Tuning an antibody against a fimbrial subunit

The target is type-1 fimbrial protein subunit A from Burkholderiaceae, possibly a single domain of it: MYVTLTDATNPGNTSKTLSLSKDSTAGGVGLQILKDDEVLGYGPESAAIGNTNQWLGGSVAQGAAGMTIPLRARYVQTSPRITSGTANAIANFTMSYQ

The starting binder is an antibody Fv: VH: QVQLQESGPGLVAPSQSLSITCTVSGFSLTTRSINWVRQPPGKGLEWLGMIRSDGSTNYNSALKSRLSISKDNSKSQVFLKMNSLHTDDTARYYCARNSDSYPAYWGQGTTVTVSS VL: DIVLTQSPASLSASVGETVTITCRASGNIHGDLAWYQQKQGKSPQLLVYYASNLADGVPSRFSGSGSGTQYSLKINSLQPDDFGSYYCQHVLNNPYTFGGGTKLEIK

The predicted pose of the binder on its target:
């Protein structure tokens, strides 16, 4: 099973930094989502094969109840100055069975 | 302690193949990506490729036809193979583990000389 | 492929001076840029990641900045241990190319 993440606030984003939602009040920061020790990038909201920044989520064994994909999130500085506030972000994920 | 160590042949003749082994410790290859980077004498760093935790690979497009990266998770080893060597392939070869997508932990490198 | 162009290729400076090294990308890399220091005969060491974030253990006199296609590494109050070569690298997409390097020499 393959996964593509999409930046819901900025769907054209193909970088590795997720945009803060428009109601966020913090400045100079973005969010990153990590799988293992690898920062994930963003791509189209599509189940197509070969999407930009598409990654392998894993395989579901026959008869398994499901799968777990552990992810981490962190802040990253995007400007020379950071201002405090709320920092919310939304990523959509699209699964592709290949 | 995160450690990486490269082991290679030292001297190789032109047109032959290069094989270098990166032996790692202090982390699992099932959760971390490994880069290969080379540096010709007196020159800059050249990214060669990487292998991810899931075994997927990316290669430098100029070298892709000659490169192969593989690994053995149970032995904590990553392998670089380069075919059809030229004298221009003389370099110090490094393996490096990612942290947050950047090669952050580097081996000491191994020198490979391609010469008749 | 995204090409990173570093300038200057070499730079001479004295202890205590402030220097700036630049890295220009051939396309927008969205801050997915790192800086490395390499002292002669040693492996590279990560200094800065995601354009402006200092790696652990790196002195605060180092700083990274930039966005889009233009990025800089600034070293305030140079110390003897800072002389060596500096490289930028992007991790936006394959291939994860390095810049050509900047050699910083003591004057």
């Amino acid at each position: 099973m393959y996964v593509t993440l999409t930046d819901a606030t900025n769907p054209g984003n193909t970088s590795k930094t997720l945009s803060l939602s428009k109601d966020s009040t913090a400045g100079g920061v973005g969010l990153q989502i990590l799988k293992d020790d690898e920062v994930l990038g963003y791509g189209p909201e599509s189940a197509a094969i070969g999407n930009t920044n598409q990654w392998l989520g894993g395989s579901v064994a026959q008869g398994a109840a499901g799968m777990t994909i552990p992810l981490r999130a962190r802040y990253v500085q995007t400007s020379p100055r950071i201002t405090s506030g709320t920092a919310n972000a939304i990523a959509n994920f699209t699964m592709s069975y290949q | 302690q995160v450690q990486l160590q490269e082991s290679g042949p030292g001297l190789v003749a032109p047109s032959q193949s290069l094989s270098i082994t990166c032996t790692v410790s202090g982390f699992s290859l099932t959760t971390r990506s490994i880069n290969w980077v080379r540096q010709p004498p007196g020159k800059g760093l050249e990214w060669l490729g990487m292998i991810r935790s899931d075994g997927s690979t990316n290669y430098n497009s100029a070298l892709k036809s000659r490169l192969s990266i593989s690994k053995d998770n149970s032995k904590s080893q990553v392998f670089l193979k380069m075919n059809s060597l030229h004298t221009d392939d003389t370099a110090r070869y490094y393996c490096a583990r990612n942290s947050d997508s950047y090669p952050a932990y580097w081996g000491q490198g191994t020198t490979v000389t391609v010469s008749s | 492929d995204i090409v990173l162009t570093q300038s200057p290729a070499s730079l001479s400076a004295s202890v205590g001076e402030t220097v700036t090294i630049t890295c220009r990308a051939s396309g927008n890399i969205h801050g997915d840029l790192a800086w490395y220091q390499q002292k002669q005969g040693k492996s590279p060491q990560l200094l800065v990641y995601y354009a402006s974030n200092l790696a652990d253990g790196v002195p605060s006199r180092f700083s990274g900045s930039g966005s889009g296609t233009q990025y800089s590494l600034k070293i305030n109050s140079l110390q003897p241990d800072d002389f060596g070569s500096y490289y930028c690298q992007h991790v936006l997409n394959n291939p994860y190319t390095f810049g050509g390097g900047t050699k910083l020499e003591i004057k």

The site includes an acidic loop (D36, D37, E38), a loop carrying S15 and K16, and strand residues such as Q32, K35, R74, V76 and Q77. The heavy chain mainly faces the acidic loop, while the light chain reaches K16, V76 and Q77. Binder residues are prefixed H: or L:, target residues have no prefix, and numbering is sequential along each chain.

All structures and effects of swaps here are computed, not measured. Each trial is compared with the current lead, initially the starting binder.

Problem 1. Is L:D32W/L:V91D predicted to be tolerated without loss of affinity?

Solution. No, predicted affinity falls. In the lead, L:D32 of CDR-L1 rests against K16, and the backbone of L:V91 in CDR-L3 hydrogen-bonds to it. The variant cannot be placed reliably. Losing an acid beside the lysine or adding one at L:91 could be responsible.

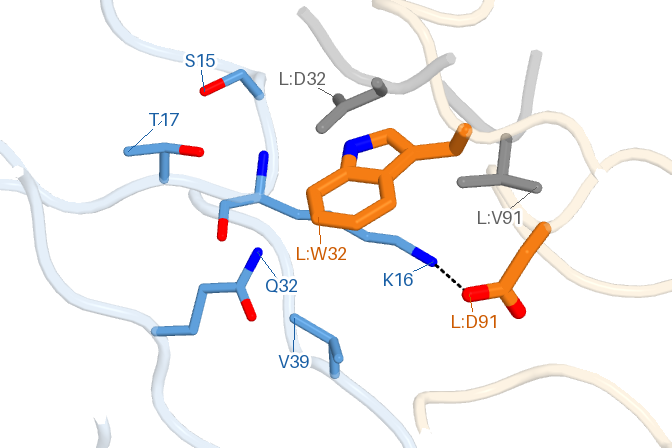
L:D32W/L:V91D near target K16 and Q32, with old side chains gray, new ones orange and target residues blue. Throughout, dashed lines are the polar contacts of just the one model drawn; the text follows the consensus of the predictions, so the two can differ.

Problem 2. Gain, loss or no change from H:S99G/L:D32F?

Solution. A predicted loss. H:S99 in CDR-H3 only grazes D37, and the variant's position is uncertain. An aromatic ring again replaces the acid beside K16, but glycine may also loosen CDR-H3, so neither swap can be singled out.

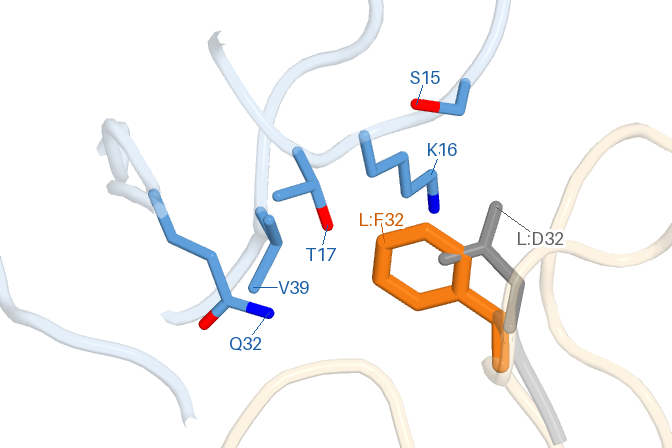
L:D32F near target S15, K16 and Q32.

Problem 3. Would you kindly say whether H:R32N is predicted to improve on the current lead?

Solution. Yes, and it becomes the lead. H:R32 in CDR-H1 packs against D37 and forms a salt bridge with it, whereas asparagine hardly reaches it. Elsewhere, L:N53 gains packing against Q77. Perhaps a shorter polar side chain lets the antibody settle better, outweighing the lost charge pair.

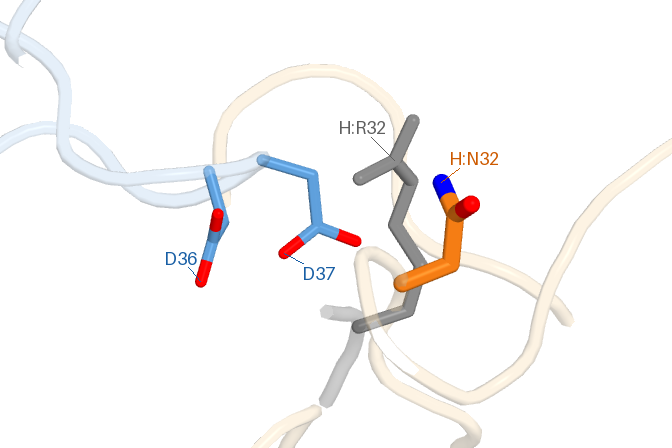
H:R32N beside target D36 and D37.

Problem 4. What does H:D54F do to the modelled strength of the complex?

Solution. It weakens it. The aspartate in CDR-H2 merely brushes L56, and phenylalanine packs against it. That hydrophobic contact may not repay the removal of a negative charge near K35.

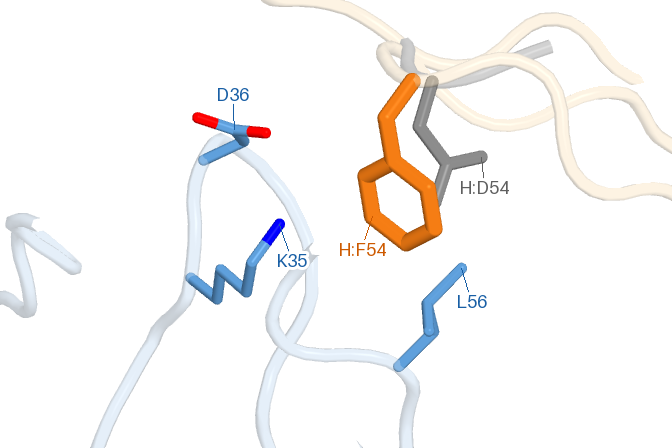
H:D54F with target K35, D36 and L56.

Problem 5. Say we engineer H:T31R into the binder. Gain, loss or no real change in predicted binding?

Solution. No real change, so the lead stays. Threonine in CDR-H1 skims D36 and D37, while arginine forms a salt bridge with D36. Such a pair may earn little after the cost of shedding water and ordering a long side chain.

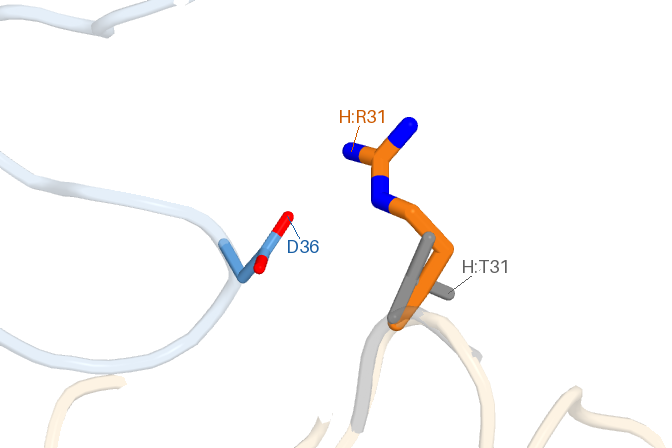
H:T31R beside target D36.

Problem 6. Does the binder tolerate L:D32Q without losing predicted affinity?

Solution. No, the predicted loss is large. Aspartate lies against K16, and with glutamine no dependable arrangement emerges. This swap stands alone, so the position itself matters. Glutamine is polar but neutral, suggesting that the lysine favors a negative neighbor.

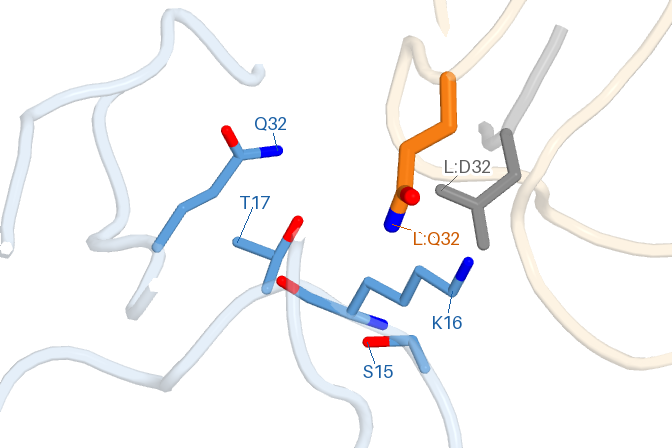
L:D32Q near target K16, T17 and Q32.

Problem 7. Is a gain, a loss or no change expected from H:S53R/L:N53S?

Solution. A large loss is expected. In the lead, H:S53 of CDR-H2 hydrogen-bonds to D36, and L:N53 of CDR-L2 packs against Q77 and bonds to its backbone. The variant has no trustworthy placement. Arginine may be too bulky despite its complementary charge, or serine too short to reach Q77.

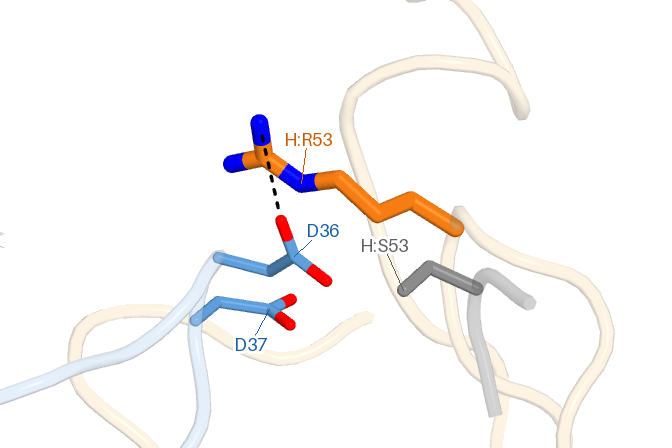
H:S53R near target D36 and D37.

Problem 8. Could you tell me whether L:L92Y is predicted to be a step up from the current lead?

Solution. No, they are roughly equal, and leucine stays. It lightly touches T14 and K16 from CDR-L3, while tyrosine hydrogen-bonds to T14. A bond at the edge of the site may simply replace one with water.

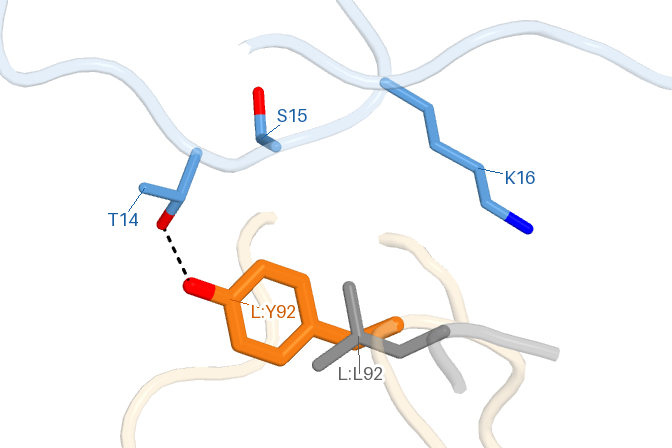
L:L92Y with target T14, S15 and K16.

Problem 9. How does L:N53Q affect the computed strength of the complex?

Solution. It weakens it. Asparagine packs against Q77 and bonds to its backbone, but glutamine keeps only a faint touch. The extra methylene probably puts the amide out of register. A new salt bridge between H:D54 and K35 does not make up the difference.

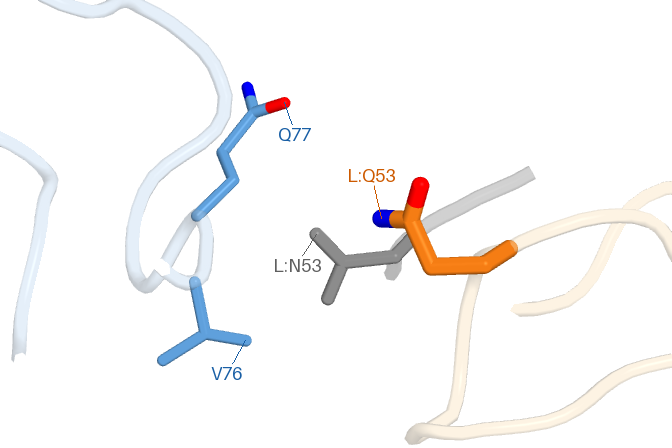
L:N53Q beside target V76 and Q77.

Problem 10. Suppose we build in H:M50W/L:Y50W. Does predicted binding rise, fall or hold?

Solution. It falls. H:M50 in CDR-H2 scarcely meets E38, while L:Y50 in CDR-L2 nestles against Q32, V39 and V76. With both tryptophans, the placement becomes unreliable. Crowding is plausible, though either ring could cause it.

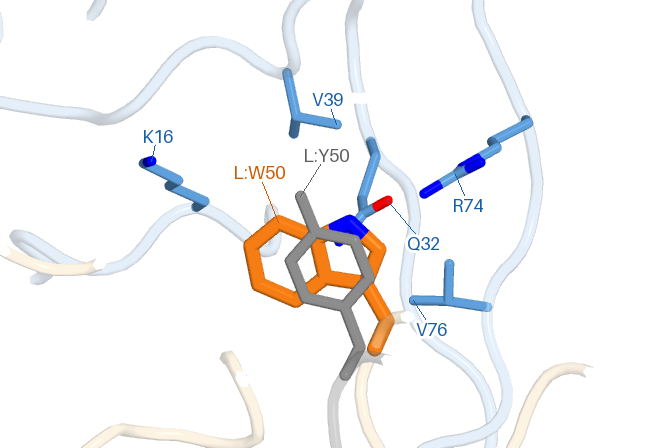
L:Y50W near target Q32, V39 and V76.

Problem 11. Is H:T57E/L:D32E tolerated with no drop in predicted affinity?

Solution. Yes, predicted affinity even improves, and both swaps enter the lead. L:E32 keeps aspartate's charge and packing against K16, and adds a hydrogen bond to target Q32. H:57 in CDR-H2 makes no lasting contact before or after. Elsewhere, H:D54 gains a salt bridge with K35 and H:S101 a hydrogen bond to E38, while L:N53 lets go of Q77.

Glutamate is about as long as the glutamine of trial 6, which supports a role for charge at L:32. Still, this trial cannot divide the credit between its swaps.

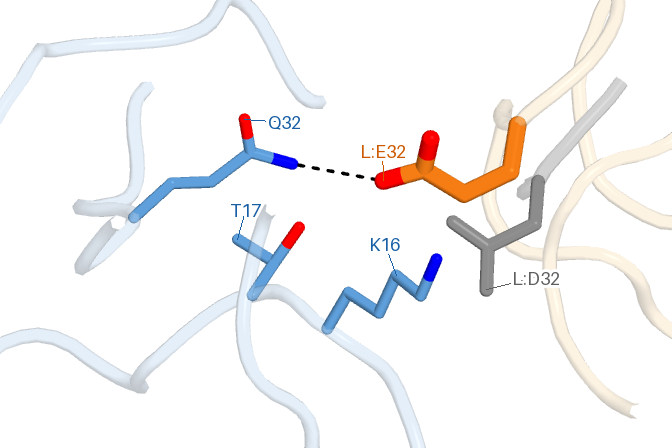
L:D32E with target K16, T17 and Q32.

Problem 12. Gain, loss or no change from L:G31K?

Solution. A predicted gain, and the swap is carried forward. Glycine in CDR-L1 has no consistent contact, whereas lysine hydrogen-bonds to the backbone of Q77 and packs against T78. Its length probably lets it recover a foothold on the stretch that L:N53 has released.

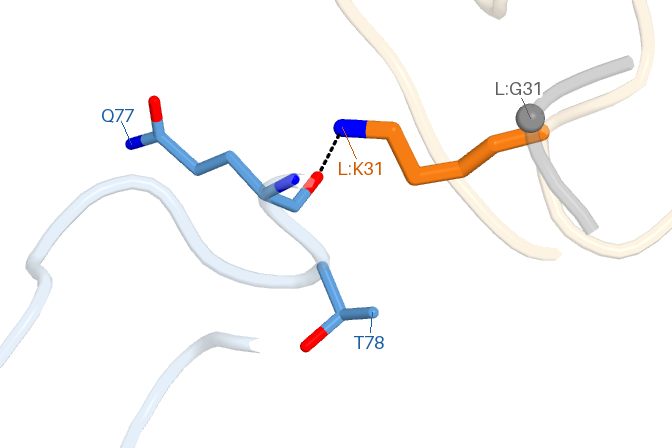
L:G31K with target Q77 and T78.

Problem 13. Would you kindly say whether H:S99Q is expected to outdo the current lead?

Solution. No, it comes out about level and is not kept. Serine and glutamine both only graze D37, so the longer side chain apparently finds nothing more to hold.

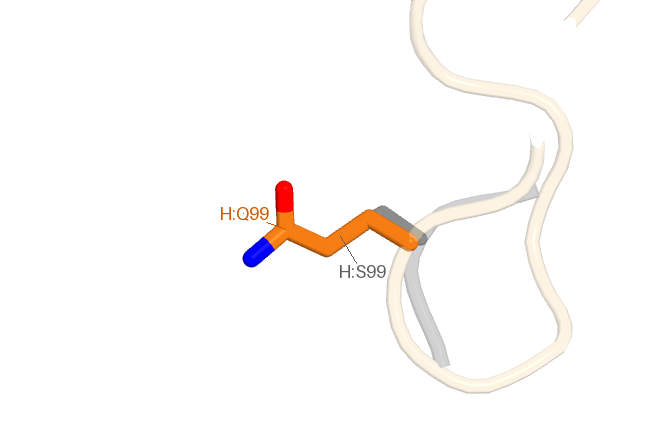
H:S99Q, with no target residue close enough to be drawn.

Problem 14. What does H:N32L do to the predicted strength of the complex?

Solution. It weakens it greatly. Leucine packs against D37, which asparagine hardly touches. H:D100 gains packing against R74, while L:K31 loses its packing against T78. A hydrophobic group may deprive D37 of water without offering a hydrogen bond. Both residues tried here that press on D37, arginine and leucine, fare worse than asparagine.

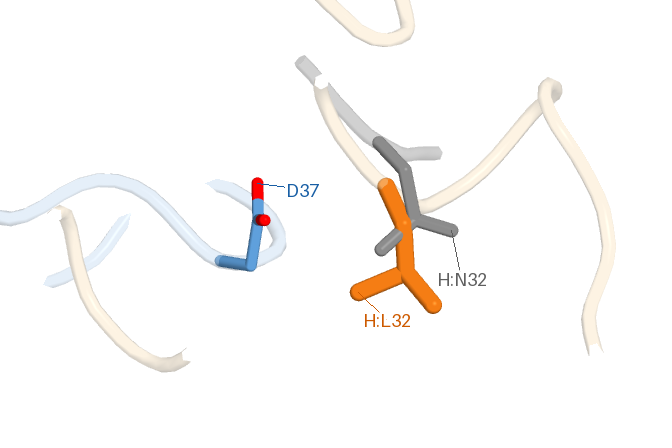
H:N32L beside target D37.

Problem 15. Say we put H:S33K into the binder. Gain, loss or no real change in modelled binding?

Solution. A large modelled loss. This CDR-H1 serine hydrogen-bonds to D37 and E38, and its backbone also bonds to D37. With lysine, no reliable complex emerges. The charge suits the loop, but the side chain is probably too long for this closely fitted spot.

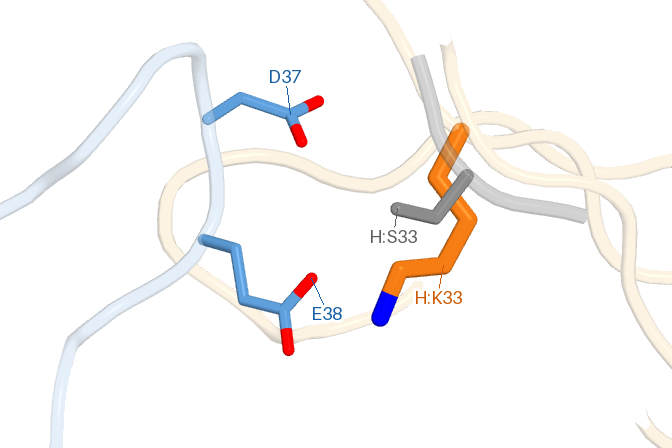
H:S33K near target D37 and E38.

The best design carries H:R32N/H:T57E/L:G31K/L:D32E. It is predicted to be far better than the start, with a confidently modelled interface: VH: QVQLQESGPGLVAPSQSLSITCTVSGFSLTTNSINWVRQPPGKGLEWLGMIRSDGSENYNSALKSRLSISKDNSKSQVFLKMNSLHTDDTARYYCARNSDSYPAYWGQGTTVTVSS VL: DIVLTQSPASLSASVGETVTITCRASGNIHKELAWYQQKQGKSPQLLVYYASNLADGVPSRFSGSGSGTQYSLKINSLQPDDFGSYYCQHVLNNPYTFGGGTKLEIK

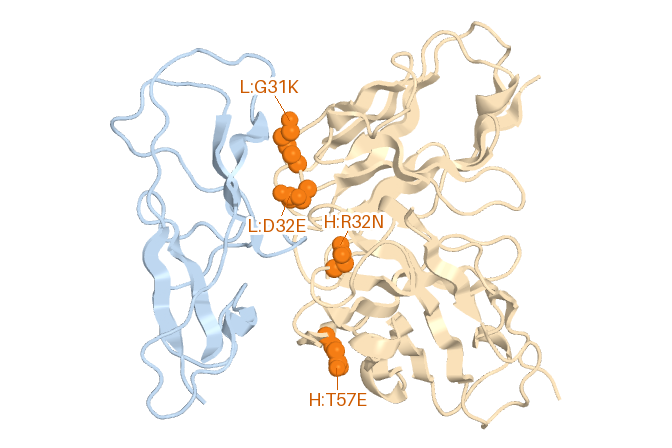
The final complex, with the target pale blue, the binder pale orange and side chains that differ from the start as orange spheres.

At the acidic loop, the predictions favor compact polar side chains. H:S33, H:S53, H:N98 and H:S101 supply hydrogen bonds to D36 through E38, and asparagine is the best residue tried at H:32. Acids meet the target's basic residues: H:D54 pairs with K35, and H:D100 with R72 and R74, although H:D100, H:N98 and H:S101 are never varied.

On the light chain, the predictions favor an acid at L:32 beside K16, with glutamate in the best design, and lysine at L:31 reaching Q77 and T78. L:Y50 lies against V76 and bonds to T17, while the L:V91 backbone holds K16.

The predictions argue against a neutral residue at L:32, leucine at H:32, phenylalanine at H:54 and lysine at H:33. Positive charges aimed at the acidic loop bring no predicted gain in these trials, and an added contact is not by itself an improvement.